# Side-chain requirements of a minibinder against a *Streptomyces* immunity protein 35 domain-containing protein

The target was an immunity protein 35 domain-containing protein from *Streptomyces*, and the sequence used may represent a single domain of it.

Target sequence: MQAASSPVERMLKGRGLFLSVERSDAAEVVYVCVDDGLPGGYPVGYVISSRTGTWSAYARVRPGRIFATDEISSGLESVDEAVRAVVAHARYDDVLTA

Its binding site combined tyrosine-rich strands with loops carrying both nonpolar and charged side chains. The starting design, a helical minibinder of 83 residues, met this surface with helices 1 and 3.

Starting sequence: SKEKLVEKLLDKLRLIYKGLLEALKGYDEKYQEELAKKVEERAQEFLDKAKNSSKDEIIKLFSEIAKKIFKDFRKILAKAIKS

Computed backbone of the complex, before any changes:
Amino acid sequence: MQAASSPVERMLKGRGLFLSVERSDAAEVVYVCVDDGLPGGYPVGYVISSRTGTWSAYARVRPGRIFATDEISSGLESVDEAVRAVVAHARYDDVLTA
Amino acid sequence: SKEKLVEKLLDKLRLIYKGLLEALKGYDEKYQEELAKKVEERAQEFLDKAKNSSKDEIIKLFSEIAKKIFKDFRKILAKAIKS
Repeated sequence: MQAASSPVERMLKGRGLFLSVERSDAAEVVYVCVDDGLPGGYPVGYVISSRTGTWSAYARVRPGRIFATDEISSGLESVDEAVRAVVAHARYDDVLTA
Repeated sequence: SKEKLVEKLLDKLRLIYKGLLEALKGYDEKYQEELAKKVEERAQEFLDKAKNSSKDEIIKLFSEIAKKIFKDFRKILAKAIKS
């Protein structure tokens, strides 16, 4: 089953991105990954569901060796909206050129 | 170079860890600490084994280590929910 809608999946594919989902009974973490030629890709951000059905989005917005993401949105009504927010803010061109 | 590959894969592990850590927020802080300890152990296991491995073997090793981290996370989260 797709983590996001078909339009979002097509948008990701067109940018060399894809989703990787880690799910348990209480939590869903959806990583937005860039295809870097290695298995599993490289996570450039992630979105996390809450128990109330809203989504928070986190993205890698600072280049370099900083291994941190920043929260870019919260309280979003859909995984689609959250994933689009990650794509709009994430910086990862340094991952592809290194 | 083999060294750059290992460094990049460690960066991936750290980013994976950060996402899992966020999912543990809202539970007792000890569970975040438990995850941090497990991820550090897995990162060290990866580094130790990678020293004597080819690039192809390192890529395979990373996949195995990542799977172990996700298993560790699921066990820790299950404990956090029940506590």

All structures and binding effects described here were predicted, not measured. Each mutant carried one edit to the template, the best design up to that point, and replaced it only if predicted to bind better.

## 1. F to H at position 70

Binder F70, in helix 3, lay against target E22. The computed effect of histidine here was negative for binding relative to the template. The mutant could not be placed reliably on the target, but the result suggested that a smaller, more polar ring suited the position less well.

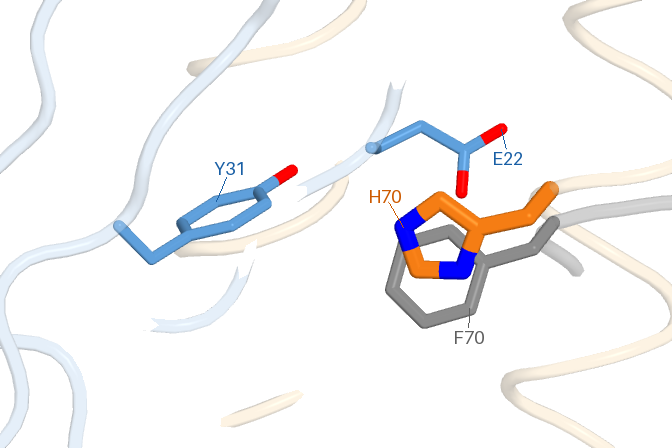
F to H at position 70 beside target E22 and Y31, with the old side chain gray, the new one orange and target residues blue. Throughout, dashed lines are the polar contacts of just the one model drawn; some don't hold up in repeat predictions, and the text doesn't count them.

## 2. E to R at position 22

Binder E22, in helix 1, touched target I48 and Y58 and hydrogen-bonded to the latter. Altering it to arginine loosened the binder's predicted grip. No dependable model of the complex emerged, although the long, positive side chain may have been hard to accommodate beside these residues.

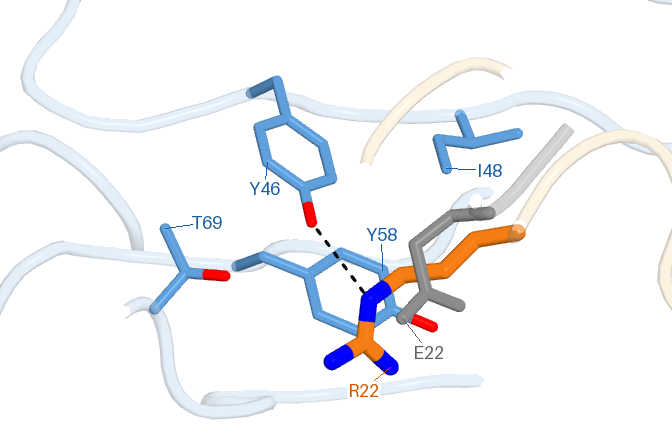
E to R at position 22, with target Y46, I48, Y58 and T69.

## 3. K to R at position 8

In helix 1, binder K8 rested against target D36 and L38, forming a salt bridge with D36 and a hydrogen bond to the V95 backbone. Given arginine here, the mutant was expected to surpass the template in binding, and it became the new template.

R8 kept both polar interactions and leaned on target Y42, while the backbone of binder G26 gained a hydrogen bond to target R51. The flat guanidinium group probably helped because it can donate hydrogen bonds while lying against an aromatic ring.

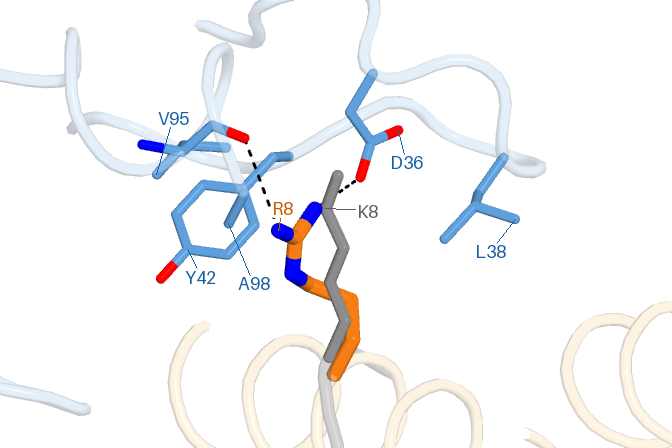
K to R at position 8, with target D36, L38, Y42, V95 and A98.

## 4. Y to F at position 27

Binder Y27, in a loop, lay against target R51. With its hydroxyl removed, binding was predicted to be comparable, and the template kept tyrosine.

F27 made no persistent target contact. Binder K18 and E22 gained contact with target Y46, whereas binder L15 lost contact with target F67. These changes may have roughly cancelled.

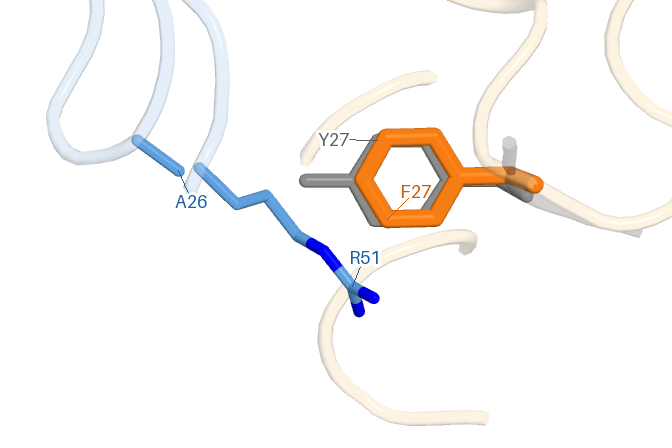
Y to F at position 27, with target A26 and R51.

## 5. E to P at position 22

Proline replaced binder E22, which touched target I48 and hydrogen-bonded to Y58. In silico, affinity declined sharply relative to the template, and the bound arrangement was uncertain. Proline lacks both a polar side chain and a backbone amide hydrogen, so it probably disturbed helix 1 as well as removing the bond to the target.

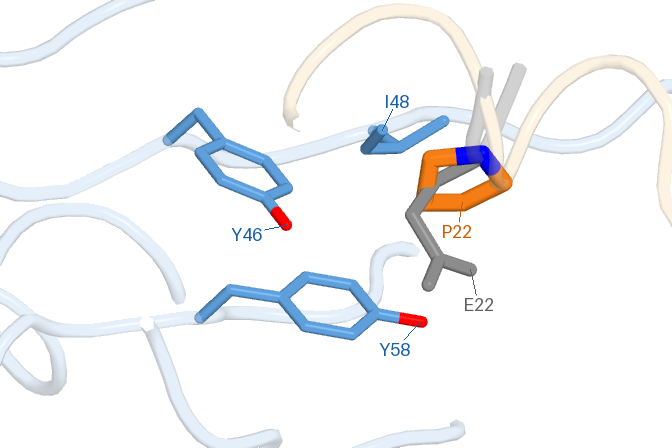
E to P at position 22, with target Y46, I48 and Y58.

## 6. R to Q at position 74

Binder R74, in helix 3, formed a salt bridge with target E22. Computed against the template, the edit to glutamine was negative for binding. No trustworthy placement was obtained, but a neutral amide cannot form a salt bridge, which made the lost charge pair a plausible cause.

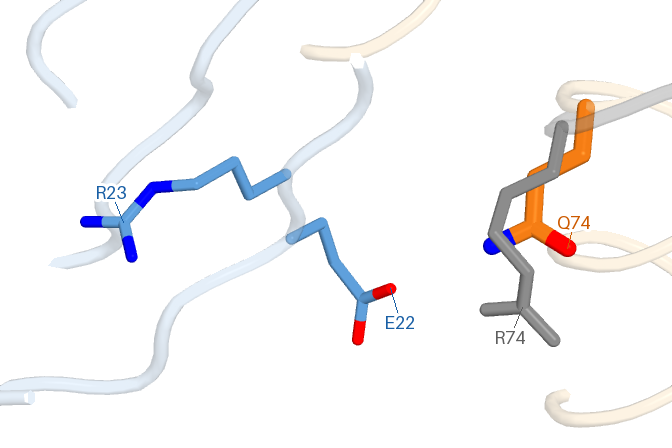
R to Q at position 74, with target E22 and R23.

## 7. L to S at position 5

Binder L5, early in helix 1, made a nonpolar contact with target L38. When it was altered to serine, the modelled grip loosened. The new contacts could not be established, though serine was probably too small and polar to cover the target leucine.

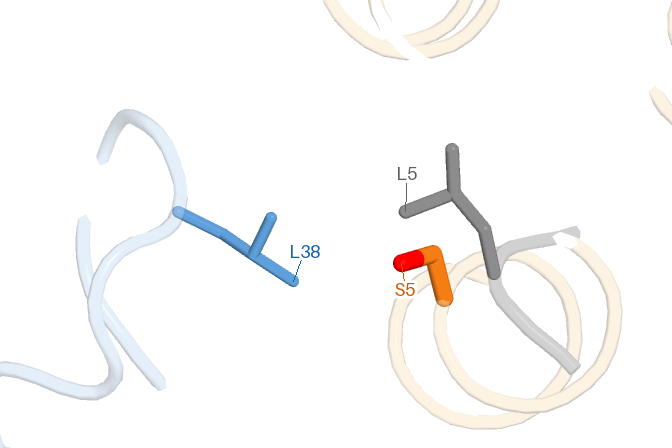
L to S at position 5, with target L38.

## 8. R to G at position 8

Binder R8 engaged target D36, Y42 and the V95 backbone. Given glycine instead, the mutant was expected to fall far short of the template in binding. Its position on the target was unresolved. Removing the side chain presumably abolished these interactions, and glycine's flexibility may also have weakened the helix.

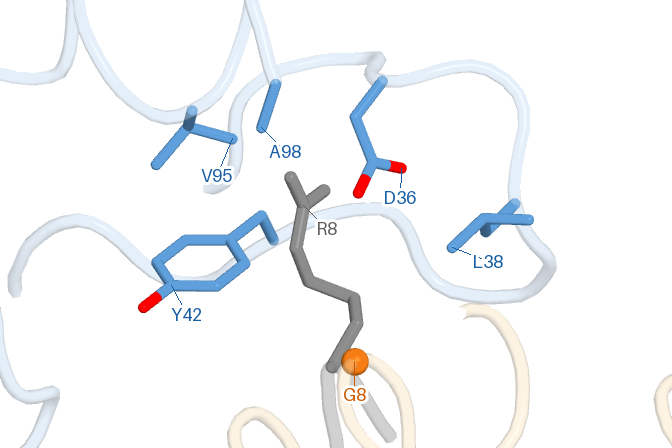
R to G at position 8, with target D36, L38, Y42, V95 and A98.

## 9. F to L at position 62

Binder F62, in helix 3, only grazed target P39. With leucine in its place, binding was predicted to be poorer, and no reliable complex was found. So marginal a contact did not explain the loss, although the ring may have supported the binder's own fold.

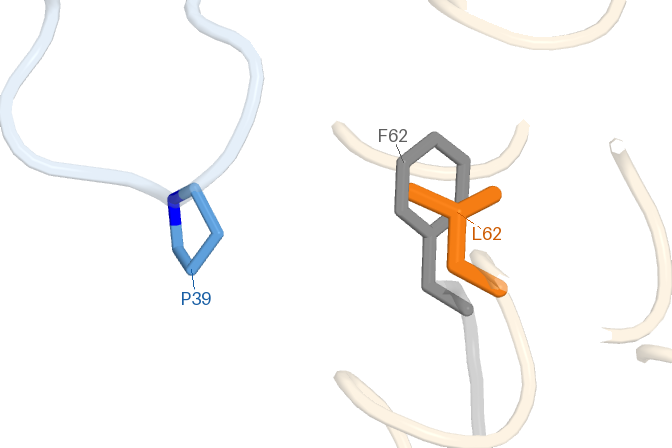
F to L at position 62, with target P39.

## 10. R to F at position 8

Phenylalanine replaced binder R8, the partner of target D36, Y42 and the V95 backbone. In silico, affinity declined steeply, and the binding geometry was uncertain. Taken with the lysine and glycine results, this suggested that the position needed positive charge and hydrogen-bond donors, for which a large, flat side chain was no substitute.

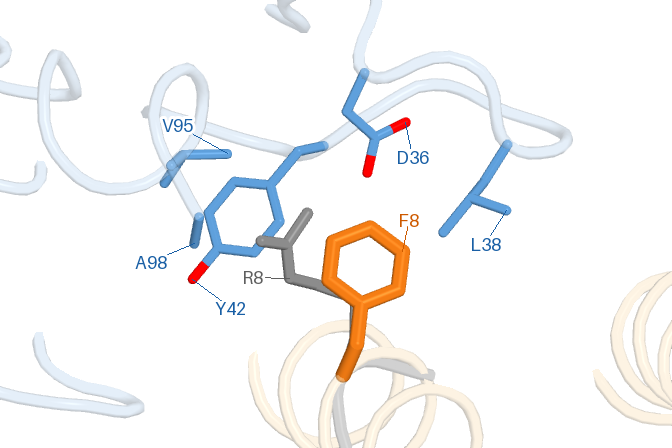
R to F at position 8, superimposed on the template's pose, with target D36, L38, Y42, V95 and A98.

## 11. F to N at position 70

Binder F70, whose ring met target E22, was changed to asparagine. The computed effect on binding was negative relative to the template.

N70 still touched target E22. Farther away, binder K12 gained contact with target P43 but lost its D36 salt bridge and L38 contact, and binder D11 parted from target F67. As with histidine, a smaller polar residue may have seated the binder less well than phenylalanine did.

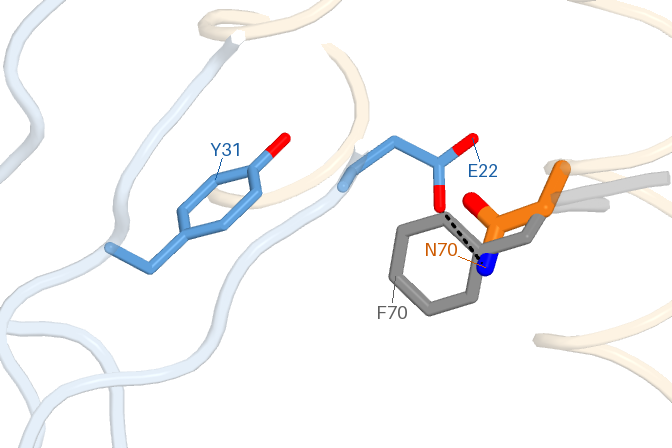
F to N at position 70, with target E22 and Y31.

## 12. E to N at position 22

Binder E22, which contacted target I48 and hydrogen-bonded to Y58, was altered to asparagine. The predicted grip tightened greatly, and the edit joined R8 in the template.

N22 stayed against target Y58 but hydrogen-bonded to Y46. A short, neutral amide apparently fitted beside these tyrosines better than the longer, charged glutamate or arginine, without proline's cost to the backbone.

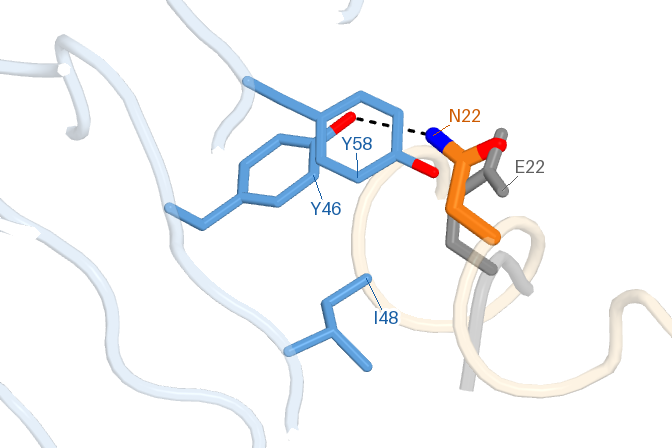
E to N at position 22, with target Y46, I48 and Y58.

## 13. G to P at position 19

Binder G19, within helix 1, lightly brushed target V29, Y31, Y46 and I48. Given proline here, the mutant was expected to fall far below the template in binding.

P19 pressed against target Y31 and Y46, but binder R8, K12 and N22 lost their respective contacts with target Y42, L38 and Y58. The ring probably distorted the helix or wedged it away from the strands.

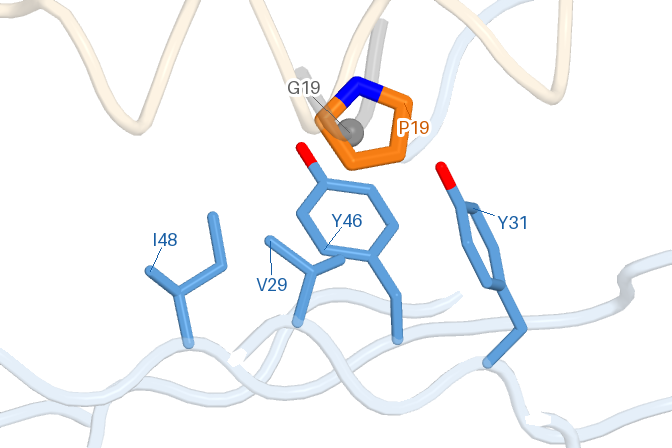
G to P at position 19, with target V29, Y31, Y46 and I48.

## 14. D to E at position 11

In the template, binder D11 of helix 1 touched target F67. With the side chain lengthened to glutamate, binding was predicted to be poorer.

E11 reached target Y42 and I66 as well as F67, but binder R8 lost its hydrogen bond to the backbone of target V95. The wider contact may have come at the expense of a more valuable interaction nearby.

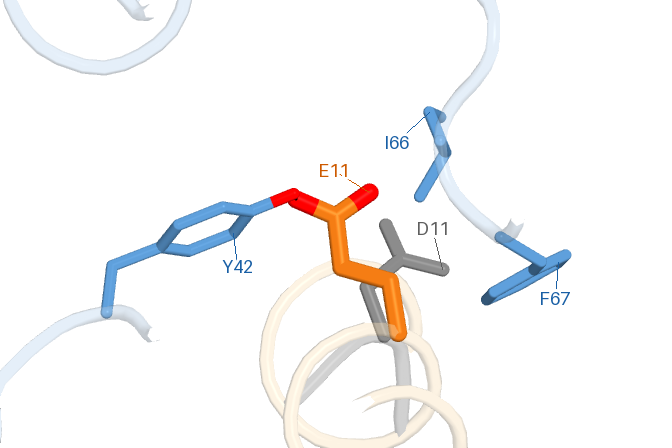
D to E at position 11, with target Y42, I66 and F67.

## 15. K to E at position 18

Binder K18, in helix 1, made only glancing contact with target Y46, and the edit reversed its charge. In silico, affinity improved greatly over the template, so E18 was carried forward with R8 and N22.

E18 lay against target F67 and A68 and hydrogen-bonded to the A68 and T69 backbone and the T69 side chain. Binder D11 gained packing and a hydrogen bond with target Y42, and binder R14 bonded to the backbone of target I66. Binder K12 and L15 lost contact with target L38 and F67, respectively. A carboxylate can accept hydrogen bonds from backbone amides and hydroxyls, as charged lysine cannot, and this probably secured the target loop.

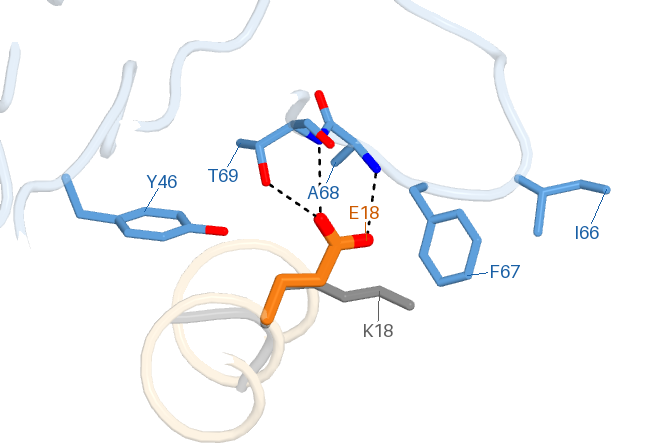
K to E at position 18, with target Y46, I66, F67, A68 and T69.

## 16. G to P at position 19

In the template containing E18, binder G19 still skimmed target V29, Y31, Y46 and I48. The computed effect of proline was strongly negative for binding, and glycine was retained.

P19 met target V29, Y31 and Y46, and binder K12, R14 and E18 gained interactions with target P39, F67 and Y46, respectively. However, the hydrogen bonds from binder D11 to target Y42 and from binder R14 to target I66 disappeared, as did the contact of binder L15 with target A68. Proline again appeared to shift helix 1 out of its favorable alignment.

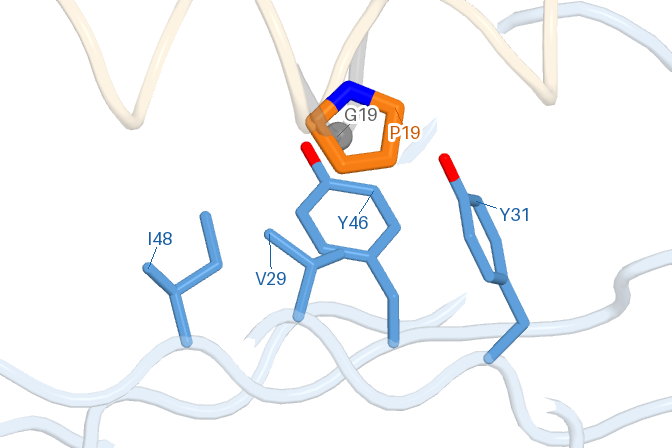
G to P at position 19 in the E18 template, with target V29, Y31, Y46 and I48.

## The final design and the target's preferences

The best design combined K to R at position 8, K to E at position 18 and E to N at position 22. It was predicted to bind far better than the starting design, and its interface was modelled with confidence.

Final sequence: SKEKLVERLLDKLRLIYEGLLNALKGYDEKYQEELAKKVEERAQEFLDKAKNSSKDEIIKLFSEIAKKIFKDFRKILAKAIKS

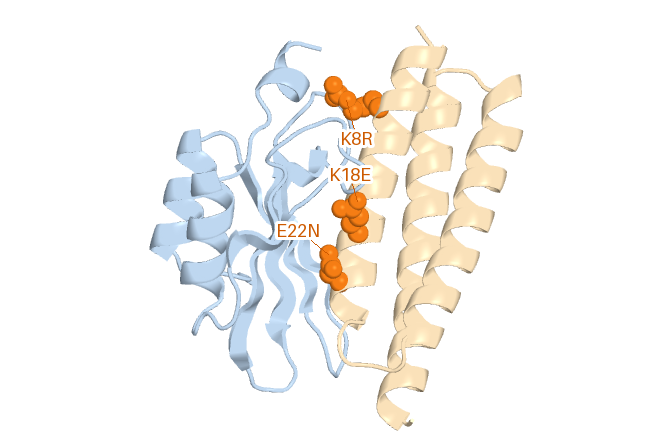
The final complex, with the target pale blue, the binder pale orange and the side chains that differ from the start as orange spheres.

The predictions favored an interface carried mainly by well-matched polar groups on helix 1. These were arginine at position 8 for target D36, Y42 and V95, glutamate at 18 for the target loop around A68 and T69, and asparagine at 22 for target Y46 and Y58. They also favored keeping nonpolar L5 against target L38, aromatic F70 and positive R74 against target E22, and F62 despite its slight contact. The hydroxyl of binder Y27 appeared dispensable.

The predictions weighed most heavily against proline at binder positions 19 and 22 and against glycine or phenylalanine at 8. They also disfavored smaller polar residues at 5 and 70, arginine at 22, leucine at 62, glutamine at 74 and a longer acid at 11. Extra contact at an edited position was not sufficient for better predicted binding, which appeared to depend on the fit of the whole helix.